The target is the Activator of Hsp90 ATPase homologue 1/2-like C-terminal domain-containing protein from Agrococcus.

Target sequence: MPEFENPPATVDVPGVRVTRIVAVDADRGTVWRCLTEPELLARWLGDIAAFPDGVVAGATGRFAWTGEVVLAARIRELEPGSRFVFDWAEGILSDKASTVEMTLRDVDGQTQVHLVESGFPLEGDDASKRESLRALAAGWTVELDELVDLAEHLESASS

Starting nanobody, numbered sequentially: QVQLQESGGGLVQAGGSLRLSCTASGRTSRVFSMGWFRQAPGKDREFVAAIILSIGITDNAGSVKGRFTISRDNAKNTVYLQMNSLKPEDTAVYYCAADNFHYGRISSNPAYWGQGTQVTVSS

Backbone model:
């Protein structure tokens, strides 16, 4: 039997939303570290993650990529080991920010990460919105595959 | 760190064709898009074409639309630029570029660059 691989992110065009669900062969605590420690965040989401006041609800920070792309971020919700929600936007946070929600669950001896990004200020007809959402979904597919690899590496190194 | 190696440049008569290749190596798992820019002597570098590697969505500059086609071979970490119906004004150094930024478009300022390959189109 071929081993199950994580499916790619999917799009919801009417809901203007991208979803990805991945199974991670690591303890929920290990995965939580990858979401909430800035130096670990920067290994799968951006090249720099900085939260000067710490990763706590209400804190602001930024994610940056090589090539001078910077997203400003604000943490909305943080329930340890379970749920992390933040808003982000290129440049300055505004009512045009999108929201990233990540929820962790124990499933069949693995950690499930359920990611949703929503609230994109997309314009244009349904065809152009679908193309934009497909591109965003492709990005989350790459990034969450990196998260899975990081968390499983950390888990195997902690024996 | 991503390294990019171009090949396939050279001298060609107007109306002819060339195919450029660019192979990525190093930390390629986070590379979202690859593409081509060009710079003619005394001019600014300009966008030519790009492709989102995982889903194959492409974008081409208007000046090359219908003549140039970008394509990919993900198993080889390689993109190609097929250049047909070449004109003397296509003469430039062609640079491969790669980017790990993914928010809704192909970046105008990609993170990684090759050394460039010369394309010369004689009249």
């Amino acid at each position: 039997m071929p081993e199950f691989e994580n499916p790619p992110a999917t799009v919801d065009v009417p809901g203007v939303r991208v979803t990805r669900i991945v199974a991670v062969d690591a303890d929920r605590g290990t995965v939580w570290r990858c979401l909430t420690e800035p130096e670990l965040l920067a290994r799968w989401l951006g090249d720099i993650a900085a939260f000067p006041d710490g990763v706590v609800a209400g804190a602001t920070g930024r994610f940056a990529w090589t090539g001078e792309v910077v997203l400003a971020a604000r943490i909305r919700e943080l329930e340890p080991g379970s749920r992390f929600v933040f808003d982000w936007a290129e440049g300055i946070l505004s009512d045009k920010a999108s929201t990233v929600e990540m929820t962790l669950r124990d499933v069949d001896g693995q950690t499930q990460v359920h990611l949703v990004e929503s609230g994109f200020p997309l314009e244009g007809d349904d065809a152009s919105k679908r193309e934009s959402l497909r591109a965003l979904a492709a990005g989350w597919t790459v990034e969450l595959d990196e998260l899975v690899d990081l968390a499983e590496h950390l888990e195997s190194a902690s024996s | 760190q991503v390294q990019l190696q171009e090949s396939g440049g050279g001298l060609v008569q107007a109306g002819g064709s060339l195919r450029l290749s660019c192979t990525a190596s190093g930390r390629t798992s986070r590379v979202f898009s690859m593409g081509w820019f060009r710079q003619a002597p005394g001019k600014d570098r300009e966008f030519v074409a790009a492709i989102i590697l995982s889903i194959g969505i492409t974008d081409n500059a208007g000046s090359v639309k219908g003549r140039f086609t970008i394509s990919r071979d993900n198993a080889k970490n390689t993109v190609y630029l097929q250049m047909n119906s070449l004109k003397p004004e296509d003469t430039a150094v062609y640079y491969c570029a790669a980017d790990n930024f993914h928010y809704g478009r192909i970046s105008s300022n990609p993170a990684y660059w090759g050394q460039g390959t010369q394309v010369t189109v004689s009249s």

All structures here were modeled, and the effects on binding are estimates that no experiment has tested.

The first round, F101→D/H102→F in the binder's CDR3, gave a poorer predicted binder. F101 had packed against the target's W65 and V69, while H102 had touched G139 and hydrogen-bonded to E143. The variant could not be placed reliably. A carboxylate beside that hydrophobic patch was a plausible cost, although the substitutions were not separated.

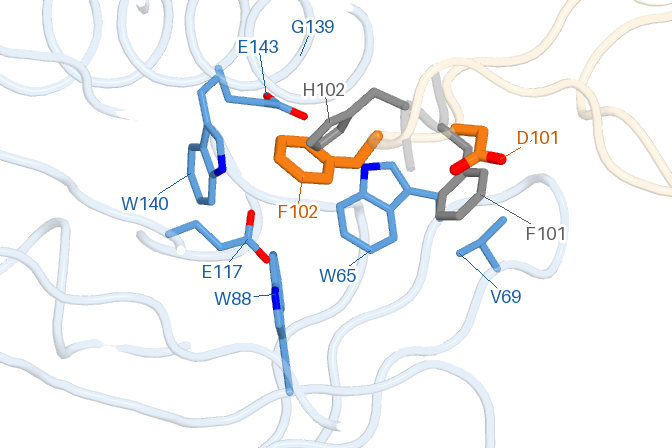
F101→D/H102→F near target W65, V69 and E143, with old side chains gray, new ones orange and target residues blue. Here and below, any dashes link polar atoms that lie close in one sampled model; only those that persist from model to model count as bonds in the text.

With F32→S/S54→G/D99→H, computed binding went down. F32 in CDR1 had rested on the target's helical A138 and G139, whereas S54 and D99 only grazed A138 and T66. No dependable complex emerged, perhaps because serine was too small to cover that flat helix surface.

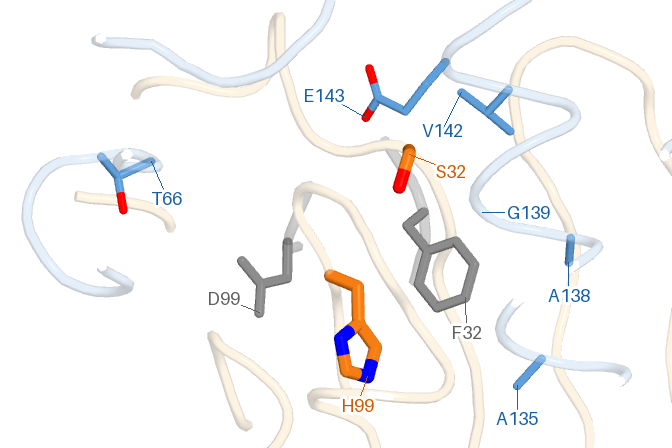
F32→S and D99→H near target T66, A138 and G139.

R27→T/Y103→V/N109→H underperformed in silico. R27 had no lasting target contact and N109 hardly any, but Y103 in CDR3 had packed against the target's L71, W88 and L136. Valine's shorter reach was the likeliest problem, though the new pose was too uncertain to check.

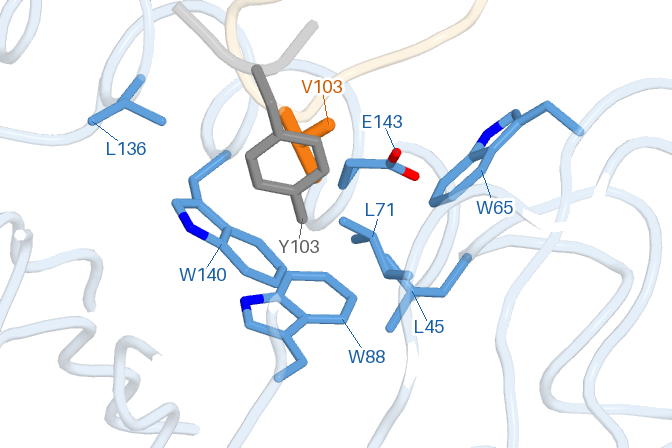
Y103→V near target L71, W88 and L136.

Next came G104→I/N109→K in CDR3, a poorer predicted binder. G104 had brushed the target's A135 and L136, and N109 its G67 and E68. Such faint contacts did not explain why the variant lacked a convincing pose.

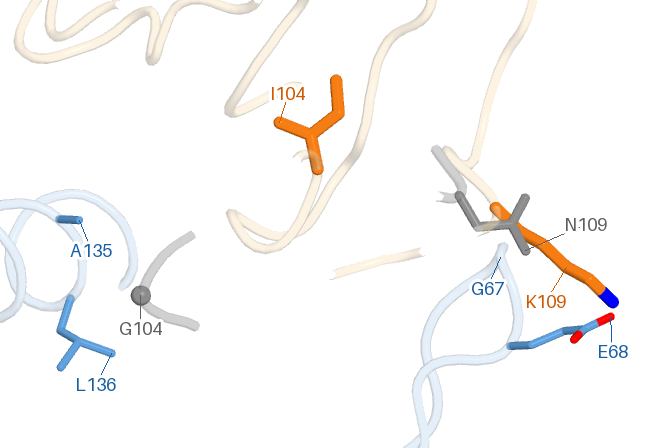
G104→I/N109→K overlaid on the parent's pose, near target G67, E68, A135 and L136.

Computed binding fell with R30→H/I55→H/F101→L, which left the binding mode unresolved. R30 in CDR1 had formed a salt bridge with the target's D47, bonded to the G46 backbone and lain against E146. Histidine, shorter and mostly neutral, would struggle to copy that. I55's packing on R134 and A138 and F101's on W65 and V69 were also at stake.

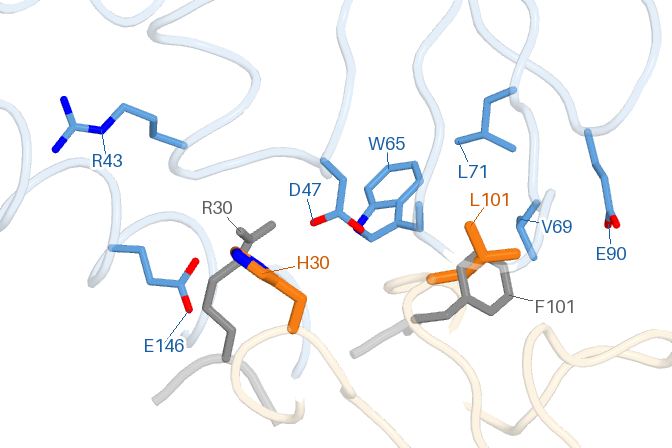
R30→H and F101→L near target D47, W65, V69 and E146.

S54→N/H102→F/Y103→R outperformed the parent in silico by a wide margin and replaced it. N54 in CDR2 hydrogen-bonded to the target's A138 backbone, which serine had only grazed. F102 traded histidine's hydrogen bond for packing among L45, W65, W88, G139, W140 and E143. R103 lost tyrosine's L71 contact but still lay against W88 and L136, while its tip bonded to S98 and paired with E117. Arginine seemed suited to a site with hydrophobic walls and an acid within reach, though no substitution could take sole credit.

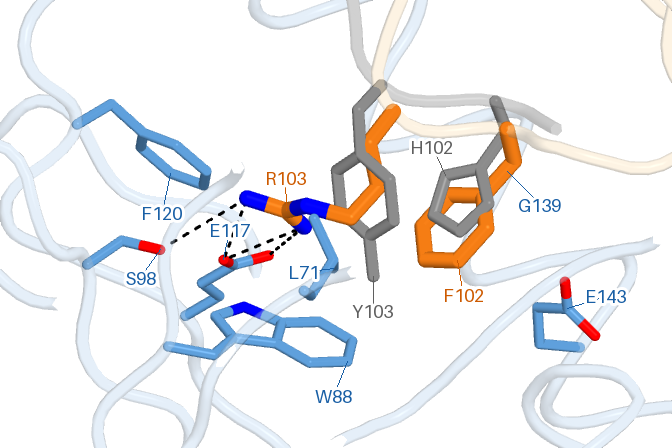
H102→F and Y103→R near target W88, S98, E117 and E143.

I57→Q/N100→R/F102→G was a better predicted binder and became the parent. I57 had packed on the target's R134, whereas Q57 lay against E131 and bonded to its backbone. R100 turned asparagine's hydrogen bond with D47 into a salt bridge, while R30 lost its own bridge to that acid and R105 regained one with E90. G102 gave up nearly all the phenylalanine's packing, so that ring was dispensable in this combination.

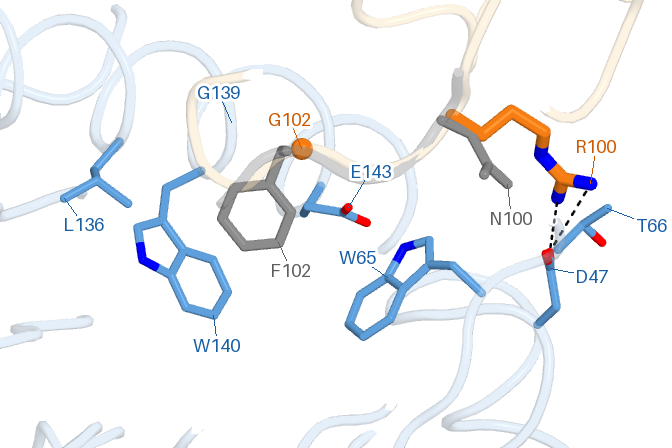
N100→R and F102→G near target D47, W65, W140 and E143.

Computed binding dropped sharply with R30→S/F32→M/I55→V. R30 had been bonding to the backbone of the target's R43 and G46 and packing on W44 and E146, a span serine could hardly cover. The other substitutions altered side chains resting on the helix around A138. Without a trustworthy pose, the loss could not be apportioned.

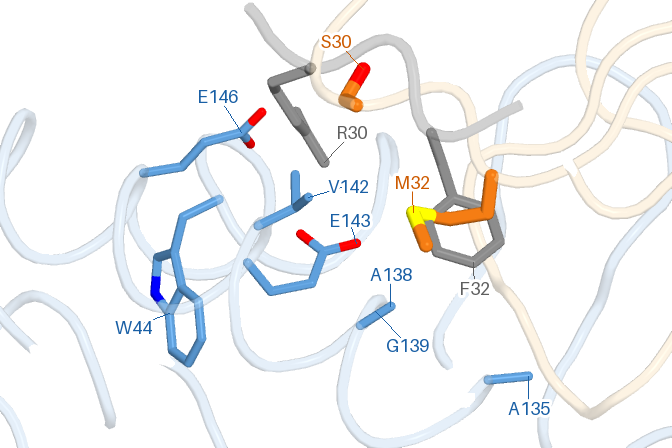
R30→S and F32→M near target W44, A138, G139 and E146.

R30→L/R103→Y made a much poorer predicted binder, with no settled position on the target. Leucine had no side-chain donors for the R43 and G46 backbone. Returning to tyrosine at 103 might have preserved packing on W88 and L136, but removed the charge that paired with E117.

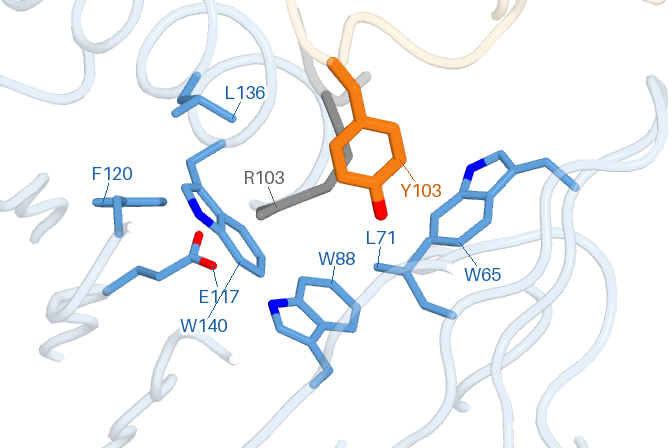
R103→Y overlaid on the parent's pose, near target W88, E117 and L136.

R30→F/F32→H/R100→E underperformed badly in silico, and its placement was unreliable. Glutamate put a negative charge where R100 had paired with the target's D47, so repulsion was a reasonable suspect. R30's hydrogen-bonding group was removed too, and a more polar ring replaced the one covering A138 and G139.

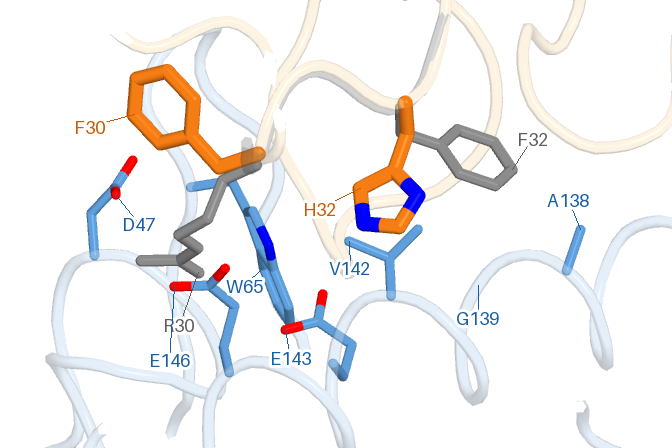
R30→F and F32→H overlaid on the parent's pose, near target D47, A138, G139 and E146.

With R103→L/R105→K, computed binding went far down and no credible complex formed in the model. These CDR3 arginines had paired with the target's E117 and E90, respectively. Leucine could not make a salt bridge, while lysine kept the charge but offered less reach and fewer hydrogen bonds.

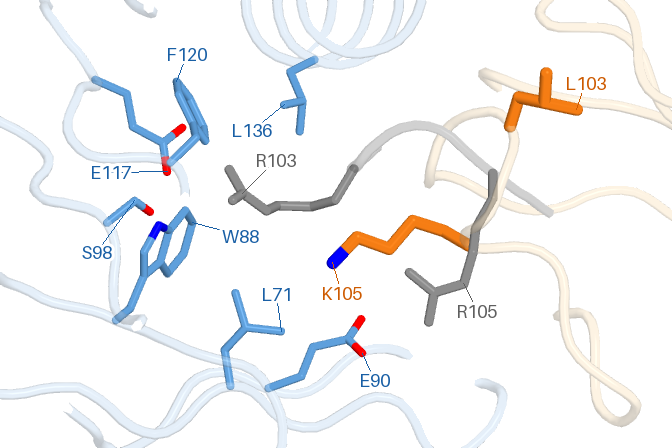
R103→L/R105→K overlaid on the parent's pose, near target W88, E90 and E117.

S29→P/F32→L/R105→Y was a poorer predicted binder. P29, like serine, only skimmed the target's E146, and L32 kept the A138 and G139 packing while adding V142. Y105 exchanged the E90 salt bridge for a hydrogen bond to E131. That exchange may have been the cost, even though R100 gained bonds to E143 and the G46 backbone.

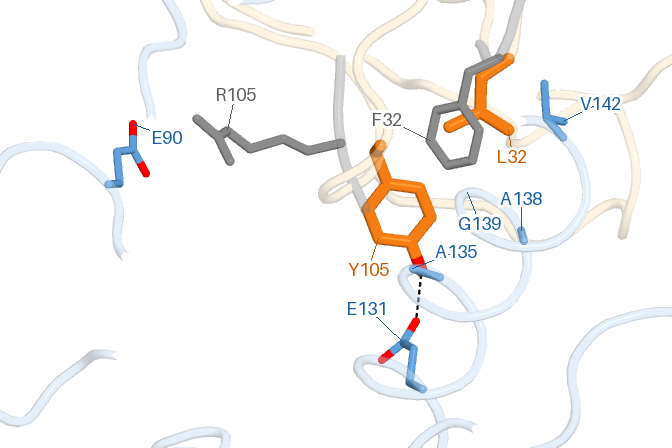
F32→L and R105→Y near target E90, E131, A138 and V142.

Computed binding rose greatly with F32→Y/D99→H, and both were carried forward. Y32 kept the ring on the target's A138 and G139 and added a hydrogen bond to the A135 backbone. Where aspartate had grazed T66, H99 packed on E68, and the backbones of binder R100 and F101 bonded to that glutamate. Removing a negative charge may have let CDR3 settle beside it. R30 also gained a bond to the W44 backbone, while A111 left T66. D99→H had appeared in the second round's poorer variant, so its value could not be judged apart from its companions.

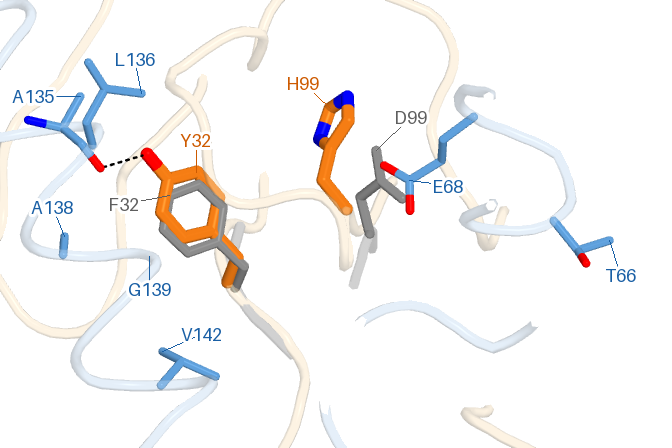
F32→Y/D99→H near target E68, A135, A138 and G139.

H99→Y/R103→T/N109→Q fell far behind the new parent in silico and had no well-defined pose. Threonine was probably too short to replace R103 along the target's W88 and L136, and had no charge for E117. H99's fit against E68 may also have suffered, while N109 had little contact to lose.

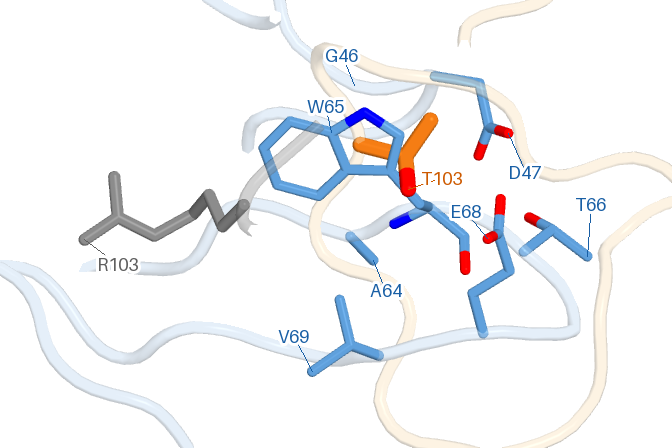
R103→T overlaid on the parent's pose, with target D47, W65, T66 and E68.

A much poorer predicted binder came from I55→L/G102→I/P110→G. I55 had packed on the target's R134 and A138, while G102 and P110 made only glancing contacts. Bulk at 102 was no sufficient explanation, since phenylalanine had fitted in an earlier parent. Altered branching or loop flexibility might have mattered, but the model was too uncertain to tell.

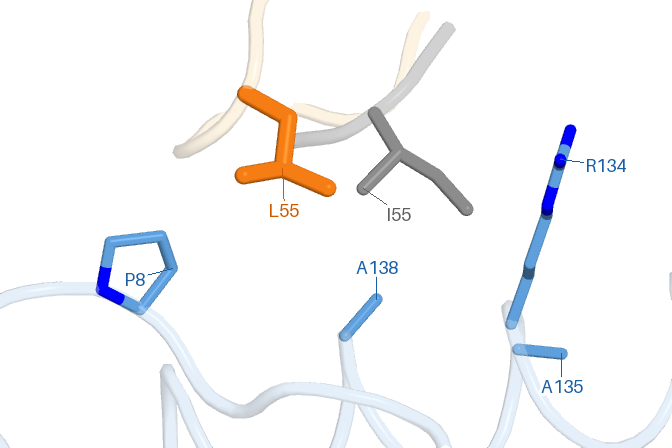
I55→L near target R134, A135 and A138.

R30→K/Y32→W/I55→T sent computed binding steeply down, leaving no reliable arrangement. Lysine might have kept R30's salt bridge with the target's E143, but hardly its spread of bonds to the R43, W44 and G46 backbone. Tryptophan lacked the hydroxyl for A135, and threonine offered less hydrophobic surface to R134 and A138.

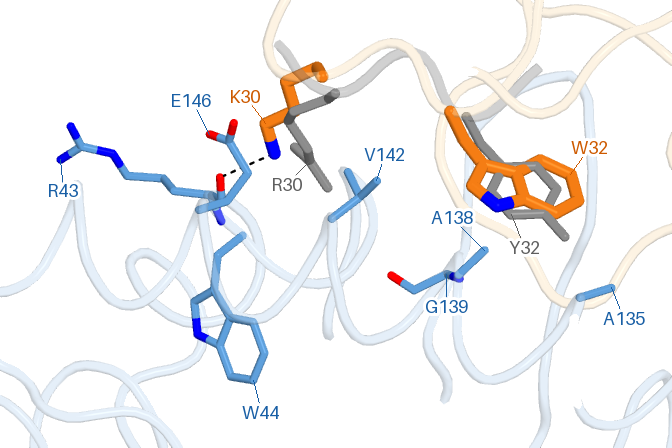
R30→K and Y32→W near target R43, W44, A135 and A138.

The best design combined S54→N, Y103→R, I57→Q, N100→R, H102→G (by way of phenylalanine), F32→Y and D99→H. It was a far better predicted binder than the start, with a confidently modeled interface.

Final sequence: QVQLQESGGGLVQAGGSLRLSCTASGRTSRVYSMGWFRQAPGKDREFVAAIILNIGQTDNAGSVKGRFTISRDNAKNTVYLQMNSLKPEDTAVYYCAAHRFGRGRISSNPAYWGQGTQVTVSS

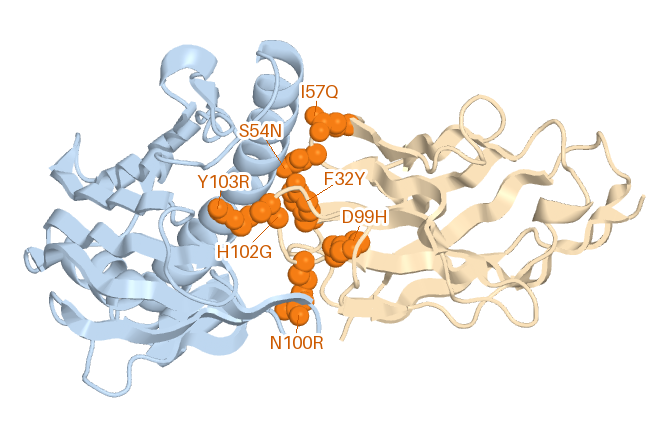
The final complex, with the target pale blue, the binder pale orange and side chains that differ from the start as orange spheres.

Since substitutions always came in groups, the lessons for single positions are inferences. The predictions favor arginines facing this target's acids: binder R30 at E143 and the nearby R43, W44 and G46 backbone, R100 at D47 and E68, R103 at E117, and R105 at E90. They favor hydrophobic packing from binder F101 on W65, V69 and L71, and from I52 and I55 on the helix around A135 and A138. Along that helix, Y32, N54 and Q57 supply hydrogen bonds to the target's backbone, while H99 sits against E68 and glycine suffices at 102.

The predictions argue against acids at binder positions 100 and 101, short side chains at 103, and giving up the ring at 32. Even conservative replacements of R30, I55 or R105 appeared only in variants with poorer computed binding.